User: The target is protein-N(pi)-phosphohistidine--D-fructose phosphotransferase from Gammaproteobacteria, possibly just one domain of it.

Target sequence: MIKLHISAVTACISGVAHTYMAATQLEKIAPSRNWQIKVETQGALGIENELQPDDIAQSDVVLLIHNTAIKMPERFEKCRCIEMDISQFLLNNNKLCQAVEKIMLRPQGTRVVLD

Starting minibinder: NNGGYDVAKFKVLFAHLVNEFREAARDGNPAVADLGEAYLAFFQQAERAGLSISEFLRRLEEFTERMARESPNGALFELFYEAFMRLAEKLR

Expert: Every structure and outcome here reflects a computed picture of the interface, not an experimental measurement.

User: The first step is L79D, in the binder's fourth helix. How does it fare?

Expert: L79D is a large predicted loss against the starting design, which remains the parent. Leu79 lies against Met21, Thr24 and Gln25 on a target helix, and with aspartate there is no reliable bound arrangement. Burying a short, charged side chain on that surface probably costs too much.

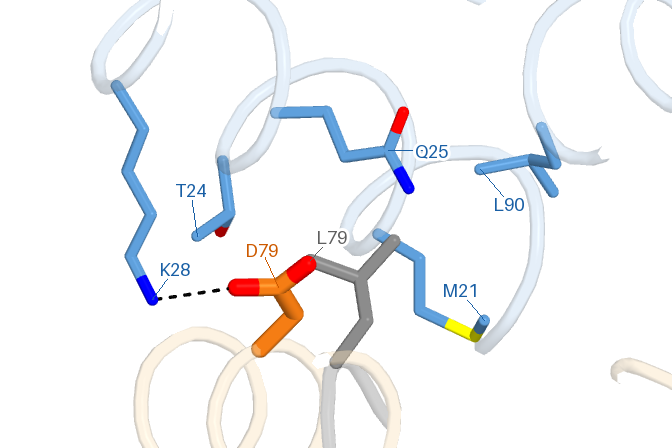
L79D is shown near target Met21, Thr24 and Gln25, with the old side chain gray, the new one orange and target residues blue. The close-ups each come from a single predicted structure, whose polar contacts are dashed; some don't hold up in repeat predictions, and the text doesn't count them.

User: What about L76P, in the same helix?

Expert: The calculation strongly disfavors it. Leu76 touches target Leu90, whereas the proline variant cannot be placed on the target with confidence. Proline lacks the backbone NH that a helix uses for hydrogen bonding, so it may distort helix 4.

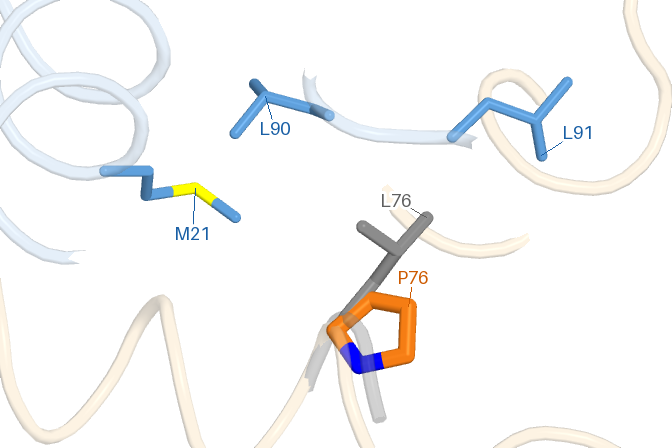
L76P appears beside target Met21, Leu90 and Leu91.

User: And E20F, in helix 1?

Expert: E20F underperforms in silico. Glu20 hydrogen-bonds to target Ser14 and His18, and to the backbone of Val16, Ala17 and His18 where a target helix begins. Phenylalanine rests against Ala17 and His18 but cannot form those bonds, which likely explains the decline. Binder His16 also loses target Ala44, and binder Leu76 loses target Leu90.

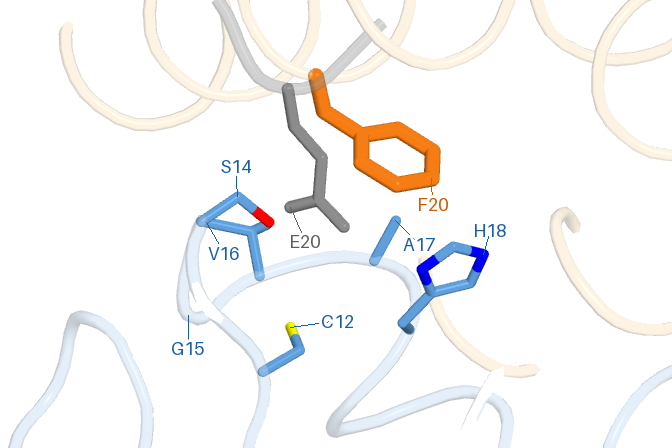
E20F is drawn with the target stretch from Ser14 to His18.

User: How does L76I compare with the parent?

Expert: It is a predicted loss. Leucine reaches target Leu90, while isoleucine meets target Met21 instead. Both are hydrophobic, so the cause may be shape: isoleucine branches next to the backbone and is somewhat less comfortable in a helix.

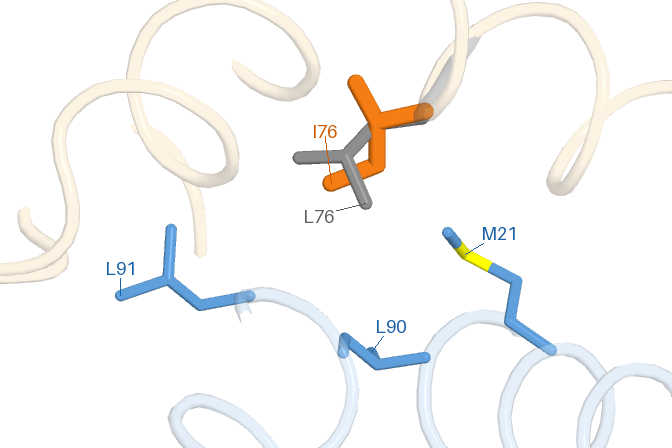
L76I is shown with target Met21, Leu90 and Leu91.

User: What happens with A83Y, in helix 4?

Expert: A83Y underperforms badly in silico. Ala83 sits against target Tyr20 and Met21, and tyrosine leaves no convincing complex. The helices probably approach so closely here that a methyl group fits and an aromatic ring does not.

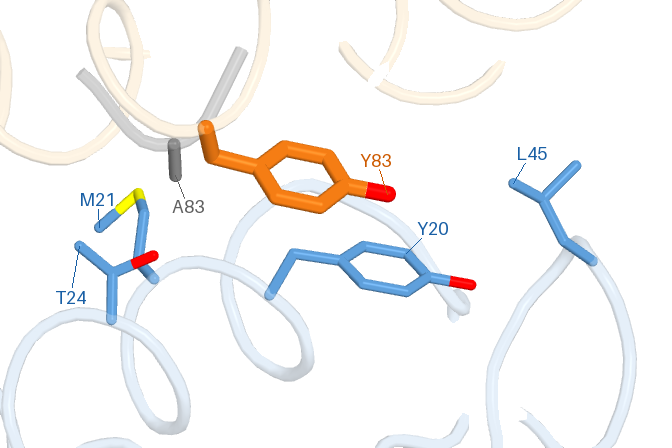
A83Y appears with target Tyr20, Met21, Thr24 and Leu45.

User: What does E20D do?

Expert: E20D is a predicted gain and becomes the parent. Aspartate gives up glutamate's hydrogen bonds to target Ser14 and His18, keeps those to the backbone of Val16 and Ala17, and lies against Gly15. The shorter, less flexible side chain may cap the start of the target helix more neatly. More hydrogen bonds do not automatically make a better design.

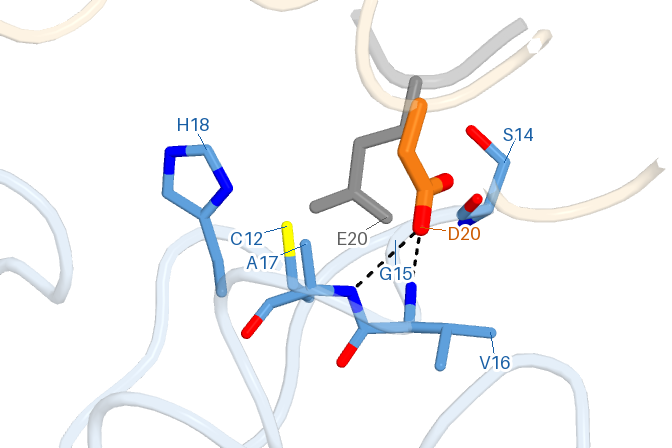
E20D is shown among target Ser14, Gly15, Val16, Ala17 and His18.

User: With Asp20 in place, how does R86K do?

Expert: The calculation is essentially indifferent, so the parent keeps arginine. Arg86, on helix 4, forms a salt bridge with target Glu27 and touches target Thr24. Lysine preserves the bridge, though both it and binder Glu82 lose contact with Thr24. That suggests the charge matters more than the extra packing.

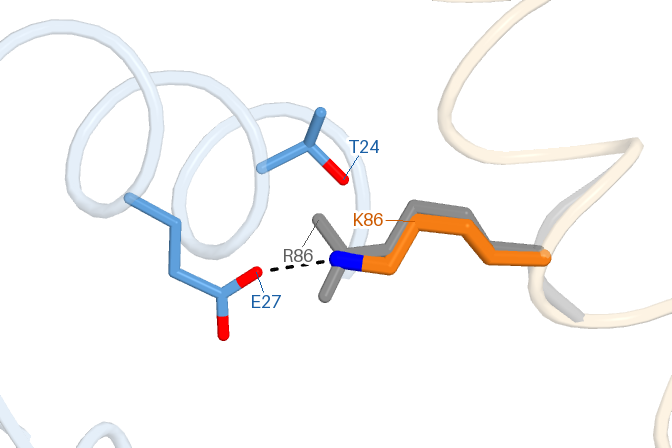
R86K is drawn beside target Thr24 and Glu27.

User: And F80M, also in helix 4?

Expert: F80M is disfavored by the calculation. Both side chains contact target Ala17 and Met21, so the contacts alone do not explain it. The rigid ring may fill that space better than a flexible chain.

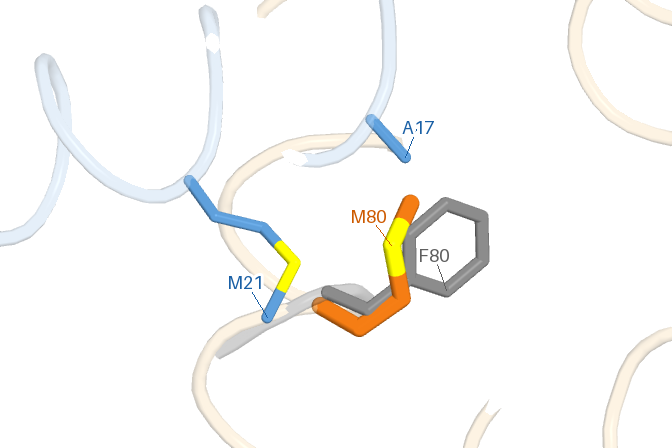
F80M appears with target Ala17 and Met21.

User: What about F80Y?

Expert: This step brings a large predicted loss. Phenylalanine's fit against target Ala17 and Met21 gives way to an uncertain placement of the whole binder. Tyrosine adds only a hydroxyl, which suggests a snug, nonpolar site with no room or partner for it.

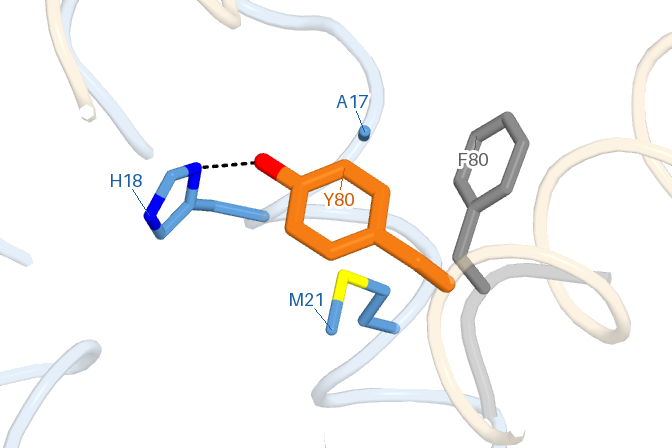
F80Y is shown near target Ala17, His18 and Met21.

User: How does D27H, in helix 1, turn out?

Expert: D27H outperforms the parent in silico and is carried forward with E20D. Aspartate and histidine each only graze target Ser87, so the contacts offer no explanation. Removing a negative charge at the rim might help, but that is a guess.

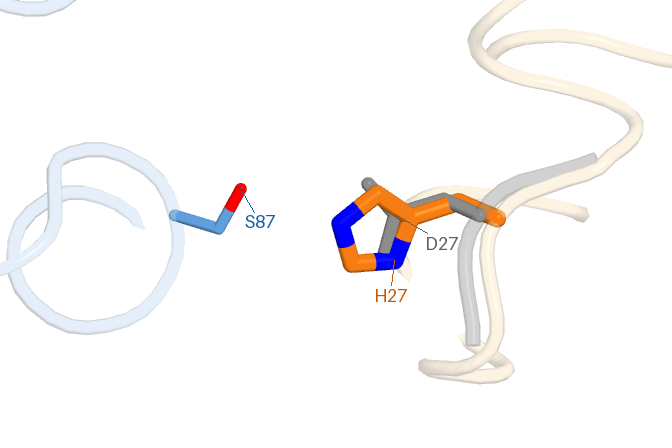
D27H is drawn with target Ser87.

User: What comes of K90I, late in helix 4?

Expert: It is heavily disfavored by the calculation. Lys90 makes a salt bridge with Glu48 in a target loop, while isoleucine hardly reaches that residue and has no charge to offer. The pairing seems important even this close to the binder's end.

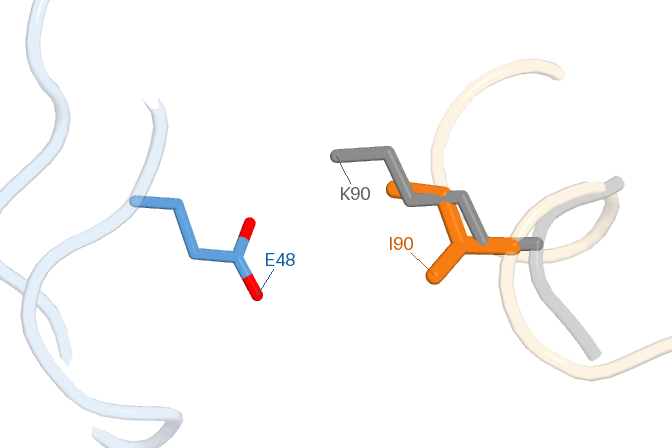
K90I appears beside target Glu48.

User: And L17R, back in helix 1?

Expert: The predicted loss is large. Leu17 covers target Val16 and Ala17, and the arginine variant has no dependable binding mode. Those small nonpolar residues offer nothing to a long, charged side chain, which probably cannot be buried there.

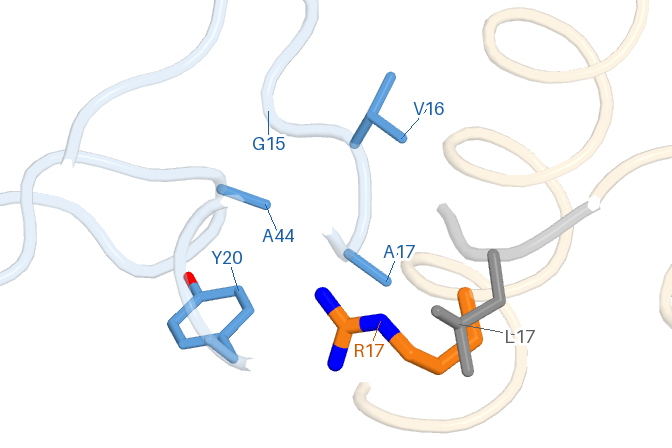
L17R is shown with target Val16, Ala17, Tyr20 and Ala44.

User: What does the calculation make of E82R?

Expert: It disfavors E82R by a wide margin. Glu82, on helix 4, lies against target Thr24 and forms a salt bridge with target Lys28. With arginine, the binder's position becomes uncertain, plausibly because an attractive pair turns into two neighboring positive charges.

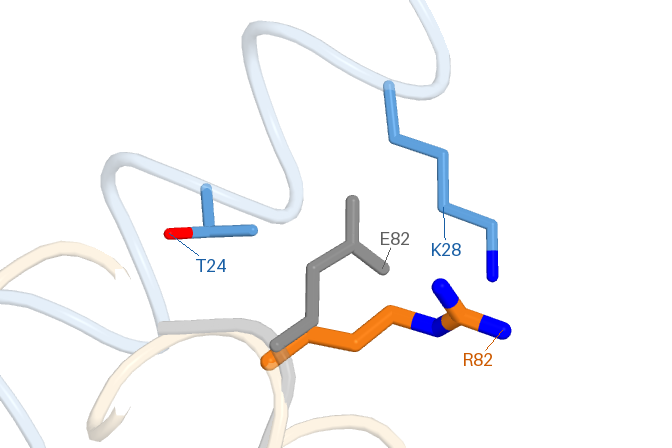
E82R is drawn near target Thr24 and Lys28.

User: How about F80V?

Expert: F80V underperforms severely in silico. No credible complex emerges, and valine is probably too short to cover target Ala17 and Met21 as Phe80 does. Together with the methionine and tyrosine results, this points to a need for phenylalanine's particular size, shape and nonpolar character.

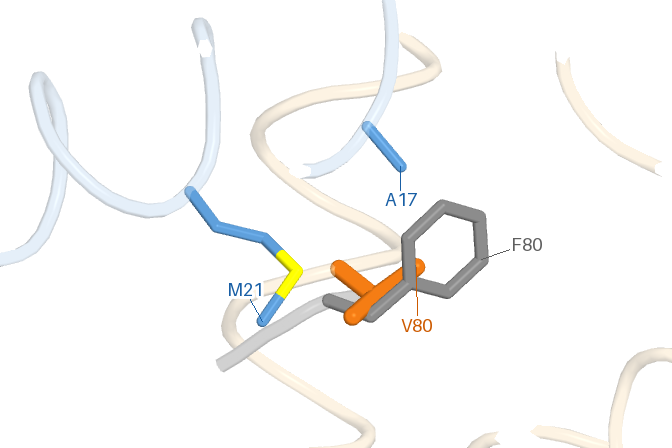
F80V appears alongside target Ala17 and Met21.

User: What happens with D20E, now that the parent carries His27?

Expert: D20E is a predicted loss, so Asp20 stays. Glutamate keeps the bonds to the backbone of target Val16 and Ala17 and restores those to His18, while binder Leu76 loses target Leu90. This agrees with the earlier comparison, and the longer side chain may nudge the binder out of its best seating.

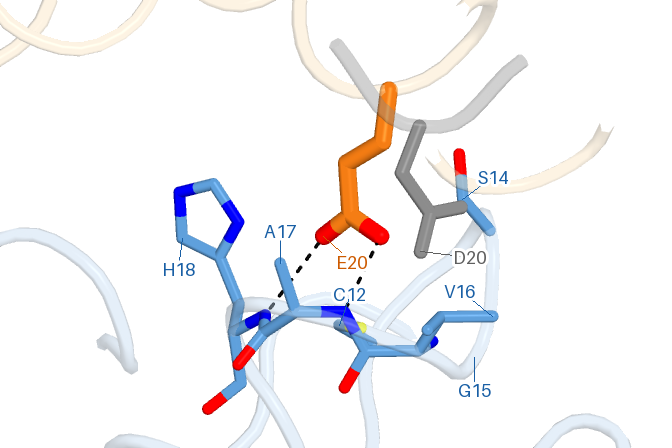
D20E is shown with the target segment from Ser14 to His18.

User: And L79K?

Expert: The calculation strongly disfavors L79K. Leucine's packing against target Met21, Thr24 and Gln25 is replaced by no well-defined interface. Since aspartate also fares poorly here, the site appears to reject a charge of either sign.

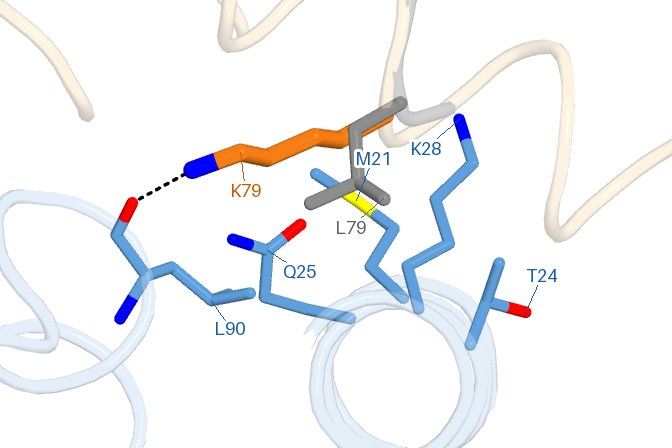
L79K is drawn with target Met21, Thr24, Gln25 and Lys28.

User: How does H16M, in helix 1, do?

Expert: It underperforms the parent in silico. Methionine touches target Val16 and Ala44 just as histidine does, so the contacts leave the difference unexplained. The flat ring may simply suit that surface better.

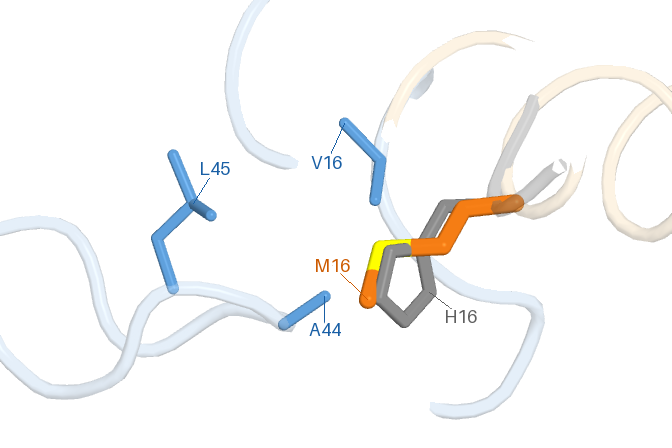
H16M appears near target Val16, Ala44 and Leu45.

User: What about V32E, in helix 2?

Expert: V32E is favored by the calculation and joins the parent. Valine only brushes target His18, whereas glutamate lies against it and hydrogen-bonds to both His18 and target Ser87. Elsewhere, binder Asp20 trades target Ser14 for Gly15, binder Leu35 loses target Met21, and binder Leu76 loses target Leu90. The new polar bonds seem to outweigh the lost packing.

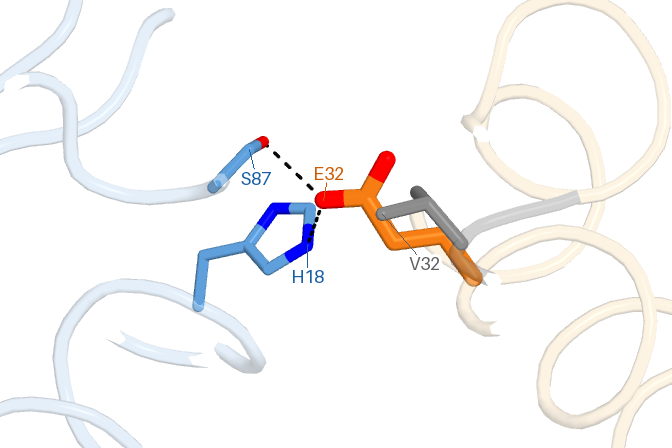
V32E is shown with target His18 and Ser87.

User: On that parent, what does L79A do?

Expert: L79A gives a large predicted loss, so leucine stays. Leu79 rests on target Met21, Thr24 and Gln25, while alanine only skims Met21 and Gln25. Binder Leu17 also loses target Val16, and binder Arg86 loses target Thr24. Being uncharged is apparently not enough at position 79, which seems to need hydrophobic bulk.

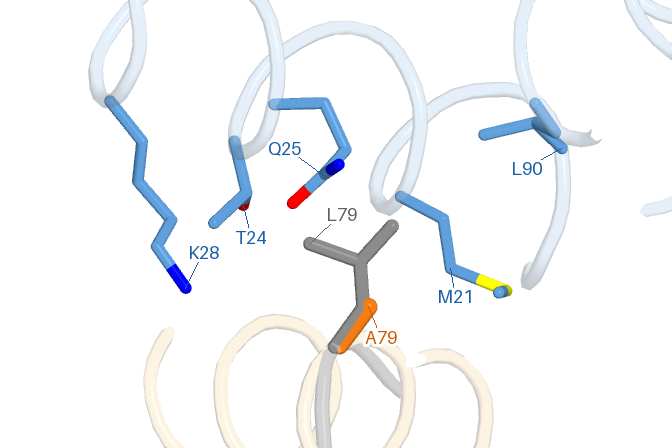
L79A is drawn beside target Met21, Thr24 and Gln25.

User: Which design is best overall?

Expert: The best carries E20D/D27H/V32E, a large predicted gain over the start, and its interface is modelled with confidence.

Final sequence: NNGGYDVAKFKVLFAHLVNDFREAARHGNPAEADLGEAYLAFFQQAERAGLSISEFLRRLEEFTERMARESPNGALFELFYEAFMRLAEKLR

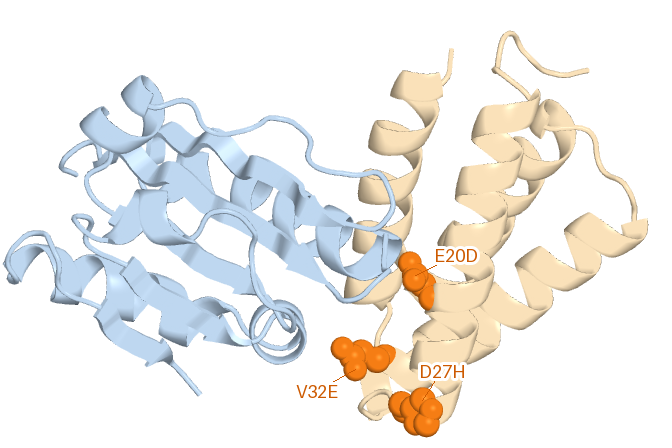
The whole final complex is shown with the target pale blue, the binder pale orange and the E20D/D27H/V32E side chains as orange spheres.

User: So what does this target want from a binder?

Expert: The predictions favor a closely fitted nonpolar core against the target helix that carries Val16, Ala17, Tyr20 and Met21. On the binder, that means leucine at 17 and 79, phenylalanine at 80 and a small alanine at 83. Leucine at 76 and histidine at 16 are preferred to the alternatives tried. Binder Leu87 also meets target Tyr20 and Leu45, and binder Asn29 meets target Leu91, though no step tests them.

Around that core, they favor well-matched polar groups. A short acid at binder position 20 meets the backbone at the start of the target helix, and glutamate at 32 reaches target His18 and Ser87. Along helix 4, binder Glu82 pairs with target Lys28, arginine or lysine at 86 with target Glu27, and binder Lys90 with target Glu48. Histidine is preferred to aspartate at binder position 27, for unclear reasons.

The calculations argue against charges at binder positions 17 and 79, smaller side chains at 79 and 80, a hydroxyl on the ring at 80, a bulky ring at 83 and proline at 76. They also disfavor reversing the charge at 82 or removing it at 20 or 90.